# Point mutations in a minibinder against a HAD superfamily hydrolase

The starting design was an 80-residue minibinder that laid its second helix across a putative HAD superfamily hydrolase from Eubacteriales. All structures and outcomes here were computed, not measured at the bench.

Target: MRGIVFDIDDTLYCRQDMLVKAAEIVLGVKIDDWREFIRIFYEKSDMNMAGLESGAVSTRDTNGWRYNETFRILGLPYEPKDGGLAADAYLELQSHMFISDSLAKVLDKLASDPNVRLGILTAGESKHQWNKVDMLGLDRWFDRRNIVVTGDTPYTKPDVNLCRMMESRLDLTPSDLWMIGDSYKHDITGAISAGWHTLWINRRGLPSQEKDPDIIVLNDNELVAALSAL

Starting binder: DEDFEELKEILDEMLEEFDELLEEIKEELLEILEEIKEEFGLSDDEFKKIWIKIVIFLYPIELKFEQFLEKIENDYKDNN

Predicted complex (target, then binder):
């Protein structure tokens, strides 16, 4: 009996394409170095966390500021209102995200396997993350009882207690469980601490980390192949 | 499999042609929107917002076509 637990964002779908596309639409340019764009954009998220937690800034305004800072650093031609327009465009594009056919077929096989139990462990505000569950149609593969949203709990990633909750819901021990996630810091470290197996989808190409995941993949094609072999 | 590789090449060509068609449609819509801006006196901000909505409307169509082609490829692979 195996448990396979997924993060949603940048794992079951890749939001990075939409982040860059929103900027390209608003600015009317092609962004060739999209990896550098994403690196800067994600770095700015970490810098503004206190404002979000205190309620001093809204999520929309925070993303608008992140876009403008990224435009400024990359020397892209922008006006101050463009960051907010990009944040609005990103939200609209995100509403059209879907599970790729290749991943859906792997999930179909895993969900039909009597030796596999599927779960989701996702970080975020309760209403927002549950809307993603609905929008992506995750009920096709995942029992809602096995979906943990950190906003519904007193914990945040990488708190090991999130893994303990999932162990209880799936009725499995750590050695039978896999964490599939894109964030080494939040997904992989927590699962390693809990004694789970780990598959890291390292979309950003980050350098080697101190503790190695069991499997490292770089993109969606490799993820699908790795999941097919579990 | 030589037949599977040929199918993939055909599907890649179909996607490329579809993307070119969408770019042509965007160019035509942009020209129309520029005429509307001049005729009805739209501000630069109004024009930009409408254009963003048009491009966002077209983008899911490309994604859905790509998803459709992926399904054709995968269904062939599963049956052969």
């Amino acid at each position: 009996m195996r448990g396979i637990v997924f993060d949603i964002d940048d794992t079951l779908y890749c939001r990075q394409d939409m982040l860059v596309k929103a900027a390209e639409i608003v600015l009317g340019v092609k962004i060739d170095d999209w990896r550098e764009f994403i690196r800067i954009f994600y770095e700015k998220s970490d810098m503004n966390m206190a404002g979000l937690e205190s309620g001093a800034v809204s999520t929309r305004d925070t993303n608008g500021w992140r876009y403008n800072e990224t435009f400024r650093i990359l020397g892209l031609p922008y006006e101050p209102k463009d960051g907010g327009l990009a944040a609005d465009a990103y939200l609209e594009l995100q509403s059209h995200m879907f599970i790729s056919d290749s991943l859906a077929k792997v999930l179909d096989k895993l969900a039909s396997d009597p030796n596999v139990r599927l779960g989701i462990l996702t970080a975020g505000e309760s209403k927002h993350q549950w809307n993603k569950v609905d929008m992506l149609g995750l009920d096709r593969w995942f029992d809602r009882r096995n979906i943990v949203v950190t906003g519904d709990t007193p914990y945040t990633k990488p708190d090991v207690n999130l893994c303990r909750m999932m162990e209880s819901r799936l009725d499995l021990t750590p050695s039978d469980l896999w964490m599939i996630g894109d964030s080494y810091k939040h997904d992989i470290t927590g699962a390693i601490s809990a004694g789970w197996h780990t598959l890291w989808i390292n979309r950003r190409g980050l350098p080697s980390q101190e503790k190695d995941p069991d499997i490292i993949v770089l993109n969606d094609n490799e993820l699908v192949a790795a999941l097919s072999a579990l | 499999d030589e037949d599977f590789e040929e199918l993939k090449e055909i599907l890649d060509e179909m996607l490329e042609e579809f993307d070119e068609l969408l770019e042509e449609i965007k160019e035509e819509l942009l020209e129309i929107l520029e005429e509307i801006k001049e005729e009805f006196g739209l501000s630069d901000d109004e024009f930009k917002k409408i254009w963003i909505k048009i491009v966002i409307f077209l983008y899911p169509i490309e994604l859905k076509f790509e998803q459709f082609l992926e399904k054709i490829e995968n269904d062939y692979k599963d049956n052969n």

At one end of that helix, binder Asp45 and Lys48 paired with target Lys81 and Asp82. In the middle, binder Ile52, Val55, Ile56, Tyr59 and Pro60 covered a helical surface that included target Lys21, Ile25, Val26, Leu93 and His96. Further along, polar binder residues from Gln67 to Asp78 met the target between Phe98 and Lys105. Each mutant was compared with the best design up to that point, called the parent.

## Val55Leu

For Val55Leu, the prediction was improved binding. Both valine and leucine rested against target Ile25, so the partner stayed the same, and the longer leucine probably fitted that nonpolar surface more snugly. This mutant became the parent.

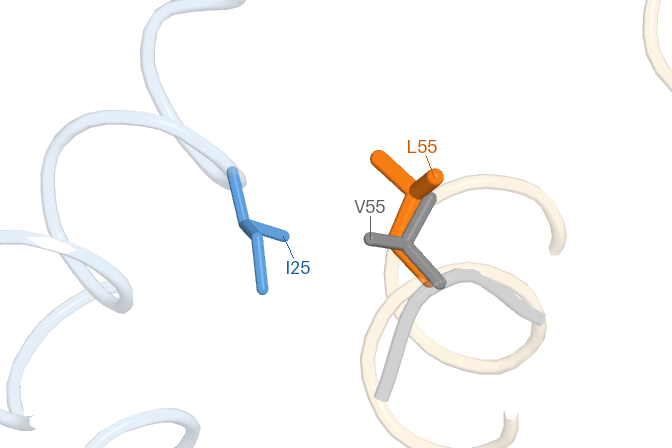
Val55Leu beside target Ile25, with the old side chain in gray, the new one in orange and the target in blue. Throughout, dashed lines are the polar contacts of just the one model drawn; the discussion ignores those that don't recur across predictions.

## Asp75Met

Compared with the parent, the Asp75Met mutant showed about the same predicted affinity. The aspartate had formed a salt bridge with target Lys105 while sitting near the like-charged Asp101. Methionine made no lasting contact, so losing an attraction and a repulsion together may have evened out. The parent was kept.

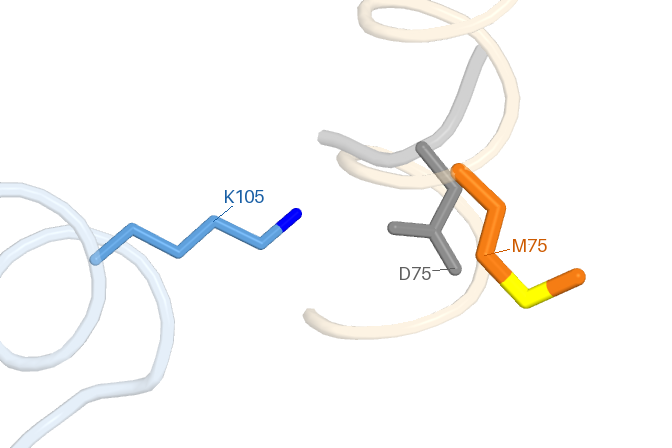
Asp75Met with target Lys105.

## Gln67Glu

Gln67Glu was predicted to preserve affinity. Glutamine had touched target Phe98 and hydrogen-bonded to the Ile99 backbone. Glutamate kept Phe98, reached Ser100 and Asp101, and bonded to the Asp101 backbone instead. It also brought a negative charge close to that aspartate, which may have cancelled any benefit. It was not carried forward.

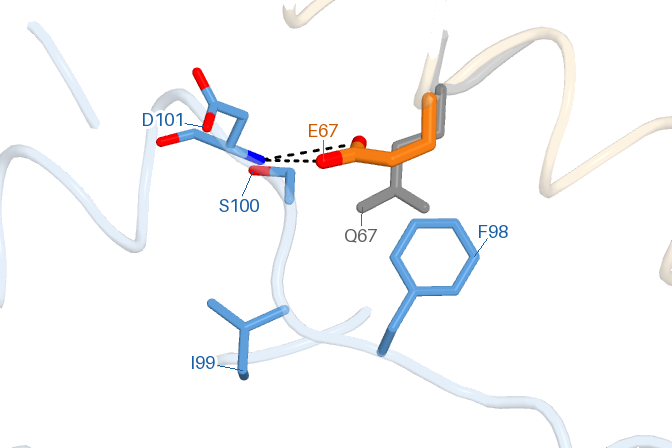
Gln67Glu alongside target Phe98, Ile99, Ser100 and Asp101.

## Lys26Arg

With Lys26Arg, modelled binding held steady. This lysine, on the binder's first helix, had been near the like charge of target Lys21. Arginine kept the positive charge and found no stable partner on the target, suggesting a peripheral position. The parent stayed.

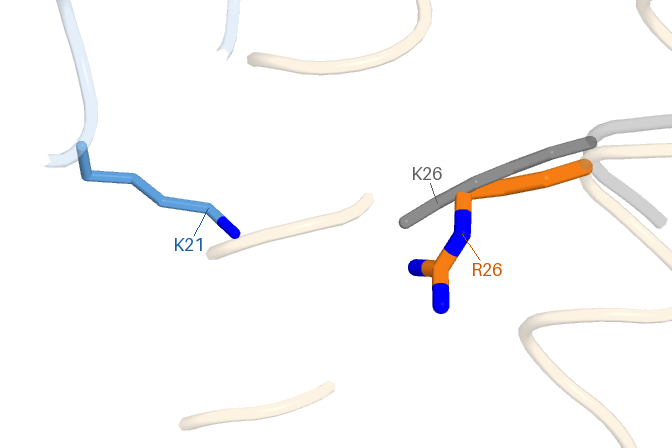
Lys26Arg with target Lys21.

## Ile52Pro

Relative to the parent, the binder carrying Ile52Pro lost predicted affinity. Isoleucine had covered target Ile25 and Val26, whereas proline reached only Ile25. Binder Lys48 also lost its hydrogen bond to the Val26 backbone, and binder Asp45 its salt bridge to target Lys81. Proline lacks the backbone NH that a helix uses for hydrogen bonding, so it may have distorted this stretch. The mutation was dropped.

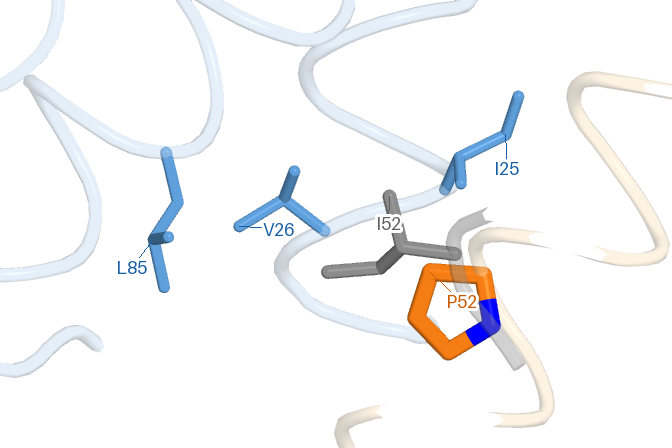
Ile52Pro with target Ile25, Val26 and Leu85.

## Tyr59Asp

Tyr59Asp was predicted to reduce affinity sharply. Tyrosine had lain against target Lys21 and Leu93. Aspartate still touched Leu93, formed a salt bridge with Lys21 and hydrogen-bonded to target His96, which sounded favorable on paper. The likely catch was that a small charged group, costly to remove from water, could not replace a broad aromatic ring. Tyrosine stayed.

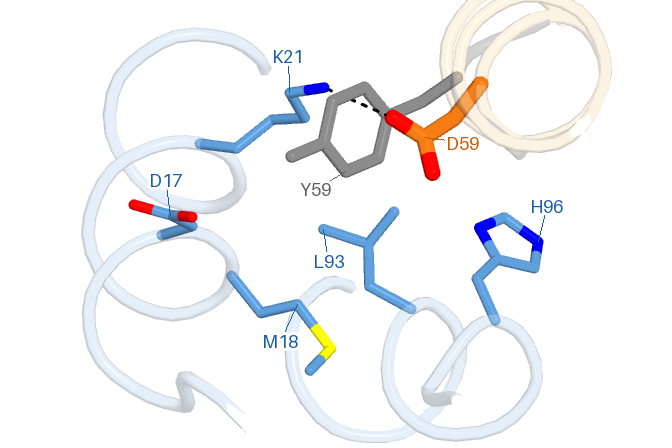
Tyr59Asp among target Asp17, Met18, Lys21, Leu93 and His96.

## Lys71His

In the case of Lys71His, computed binding hardly moved. Lysine had formed a salt bridge with target Asp101 but also sat near the positive Lys105. Histidine only grazed Asp101, perhaps giving up attraction and repulsion in similar measure. The parent was retained.

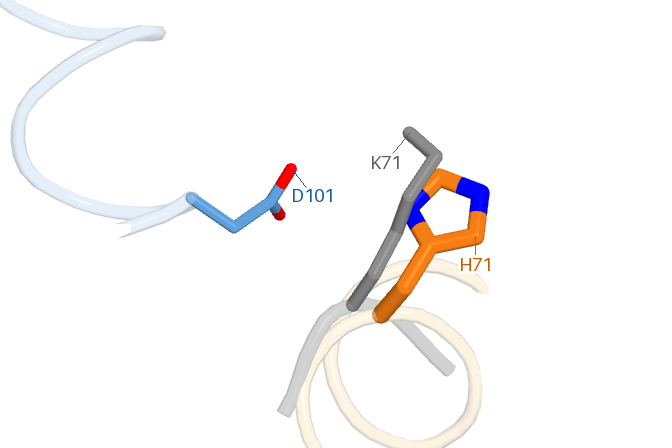
Lys71His with target Asp101.

## Gln67Asn

Set against the parent, the Gln67Asn mutant gained predicted affinity. Asparagine kept the contact with target Phe98, added Ser100, and moved the backbone hydrogen bond from Ile99 to Asp101. Elsewhere, binder Pro60 picked up target Leu93, and binder Asn74 picked up Lys105.

Glutamate had reached the same backbone without a gain, so the advantage plausibly came from a shorter, neutral side chain that could approach Asp101 without repulsion. The new parent carried Val55Leu+Gln67Asn.

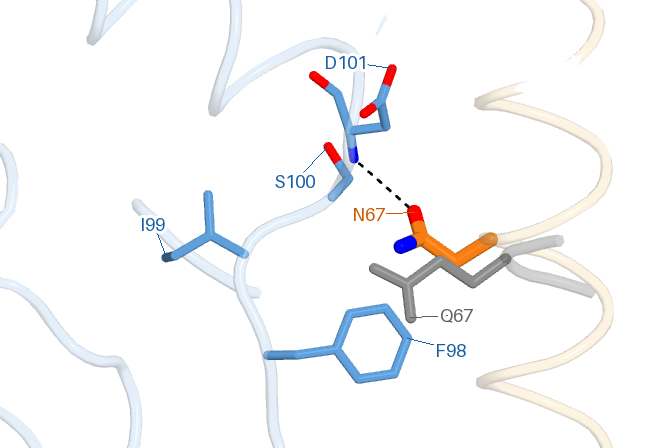
Gln67Asn alongside target Phe98, Ile99, Ser100 and Asp101.

## Ile56Lys

Ile56Lys was computed to weaken binding. Isoleucine had nestled against target Ala89, Glu92 and Leu93. Lysine gained a salt bridge to Glu92 but let go of Leu93, suggesting that nonpolar coverage mattered more here than an ion pair. It was discarded.

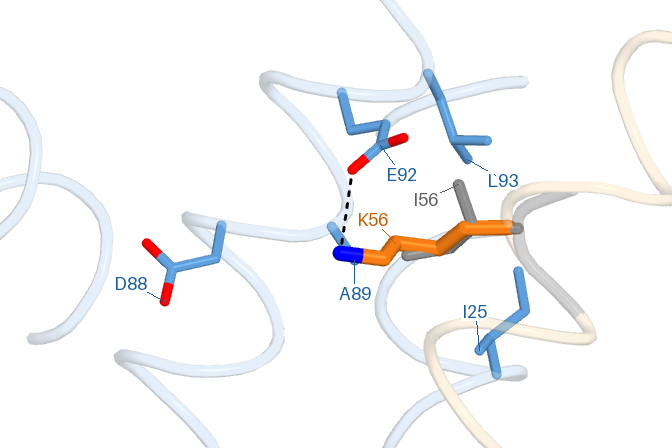
Ile56Lys with target Ile25, Asp88, Ala89, Glu92 and Leu93.

## Lys71Ala

For Lys71Ala, predicted binding was essentially unchanged. Alanine still touched target Asp101 and removed the positive charge near Lys105. Together with the histidine mutant, this suggested that the lysine contributed little overall. The parent stayed as it was.

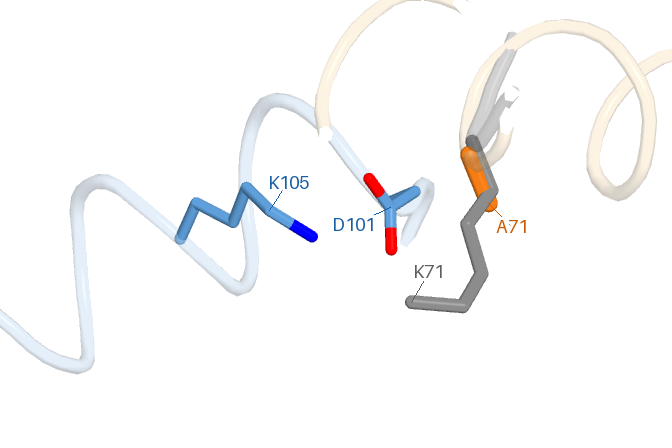
Lys71Ala with target Asp101 and Lys105.

## Tyr59Met

Next to the parent, the Tyr59Met mutant showed a large loss of predicted affinity. Methionine kept target Lys21 and Leu93 and added Met18, although binder Pro60 lost touch with Leu93. Those contacts did not explain so large a drop. Since both a charged and a nonpolar replacement fared badly, tyrosine's rigid ring, or possibly its hydroxyl, seemed to matter. It was kept.

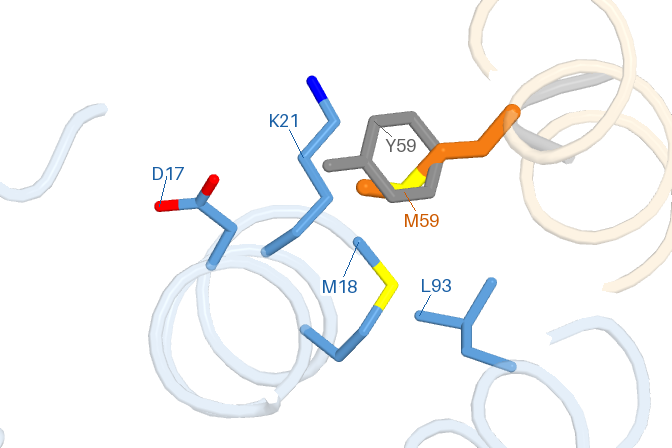
Tyr59Met among target Asp17, Met18, Lys21 and Leu93.

## Asp45Glu

Asp45Glu was predicted to leave affinity about where it was. Either acid formed the salt bridge with target Lys81, whose flexible side chain presumably accommodated the extra length. The mutation was not adopted.

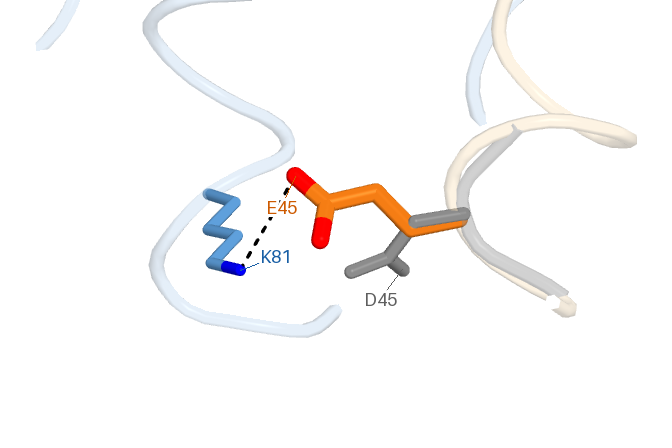
Asp45Glu with target Lys81.

## Pro60Val

With Pro60Val, modelled binding improved. Proline had touched target Leu93 and His96, while valine touched only His96. The new contacts appeared further back along the helix, where binder Lys49 and Ile52 reached target Leu85 and binder Lys53 formed a salt bridge with Glu92. Removing a mid-helix proline may have let the helix settle better against the target. This mutant became the parent.

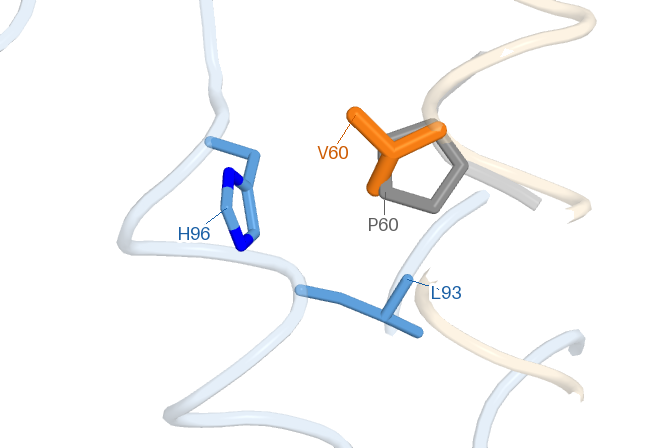
Pro60Val with target Leu93 and His96.

## Ile52Val

Compared with the new parent, the Ile52Val mutant showed no real change in predicted affinity. Valine lost target Leu85 but, unlike proline, held both Ile25 and Val26. A smaller branched side chain was apparently enough, though the parent kept its isoleucine.

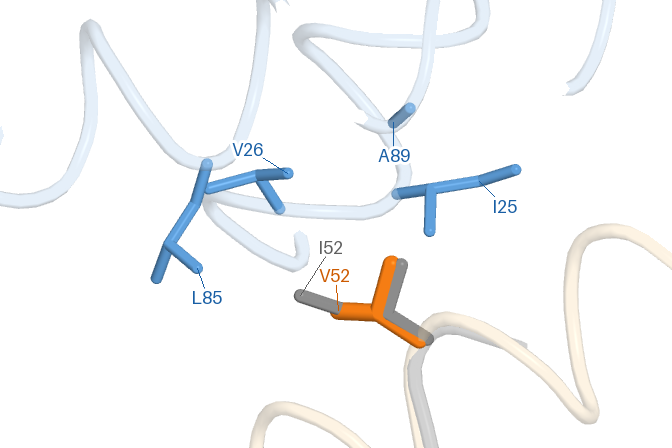
Ile52Val with target Ile25, Val26, Leu85 and Ala89.

## Val60Leu

Val60Leu was computed to maintain affinity. Leucine kept target His96 and regained Leu93 with no clear benefit. That fitted the idea that the earlier gain here owed more to removing proline than to side-chain packing. Valine stayed.

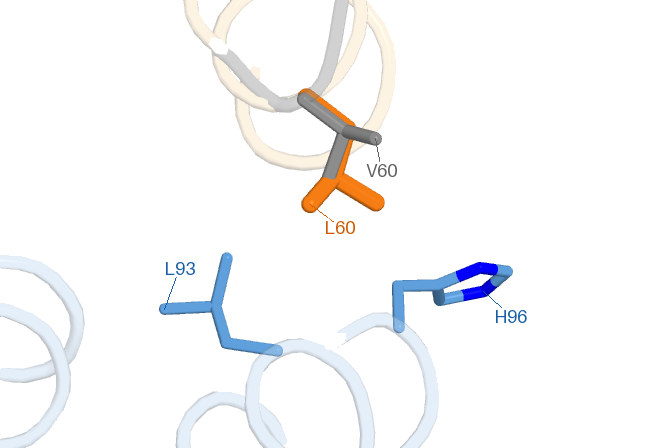
Val60Leu with target Leu93 and His96.

## Asn74Glu

For Asn74Glu, the prediction was weaker binding. Asparagine had hydrogen-bonded to target Asp101 and Ser102 and leaned on Lys105, whereas glutamate merely touched Ser102. An amide can donate hydrogen bonds and a carboxylate cannot, which probably explained the loss, along with the added negative charge in Asp101's neighborhood. The mutation was dropped.

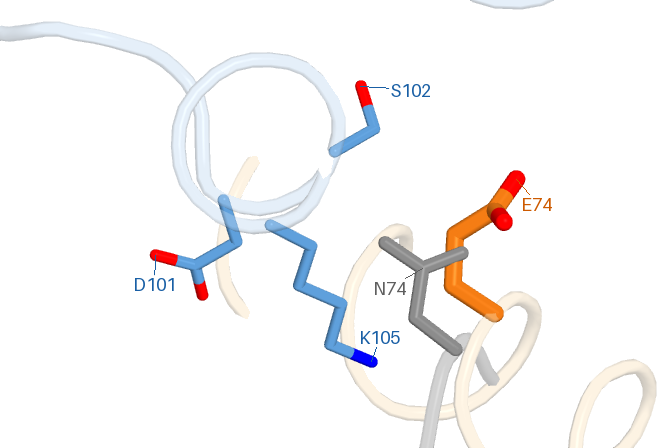
Asn74Glu with target Asp101, Ser102 and Lys105.

## Val55Leu+Gln67Asn+Pro60Val

The best design combined these three mutations. It was predicted to bind far better than the start, and its interface was modelled with confidence.

Final binder: DEDFEELKEILDEMLEEFDELLEEIKEELLEILEEIKEEFGLSDDEFKKIWIKILIFLYVIELKFENFLEKIENDYKDNN

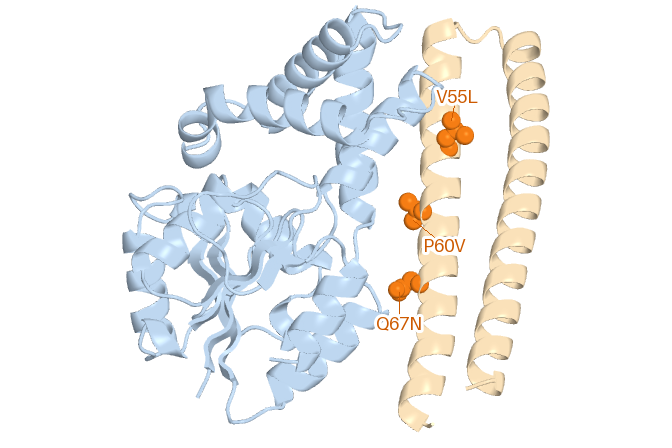
The whole final complex, with the target in pale blue, the binder in pale orange and the side chains changed by Val55Leu+Gln67Asn+Pro60Val as orange spheres.

## What this target wanted from a binder

The predictions favored a helix with a nonpolar middle: isoleucine or valine at binder position 52 over target Ile25 and Val26, leucine at 55 against Ile25, and isoleucine at 56 reaching Leu93. Binder Tyr59, against target Lys21 and Leu93, was the most sensitive residue tested, while valine and leucine served about equally at 60.

Around target Asp101 and Ser102, they favored short, neutral amides, with asparagine at binder positions 67 and 74. The charged binder positions 26, 45, 71 and 75 tolerated the substitutions tried.

The choices to avoid, by these predictions, were proline in the binding helix, glutamate at 74, giving up the tyrosine at 59, and trading central nonpolar packing for a charge, even one that formed a salt bridge.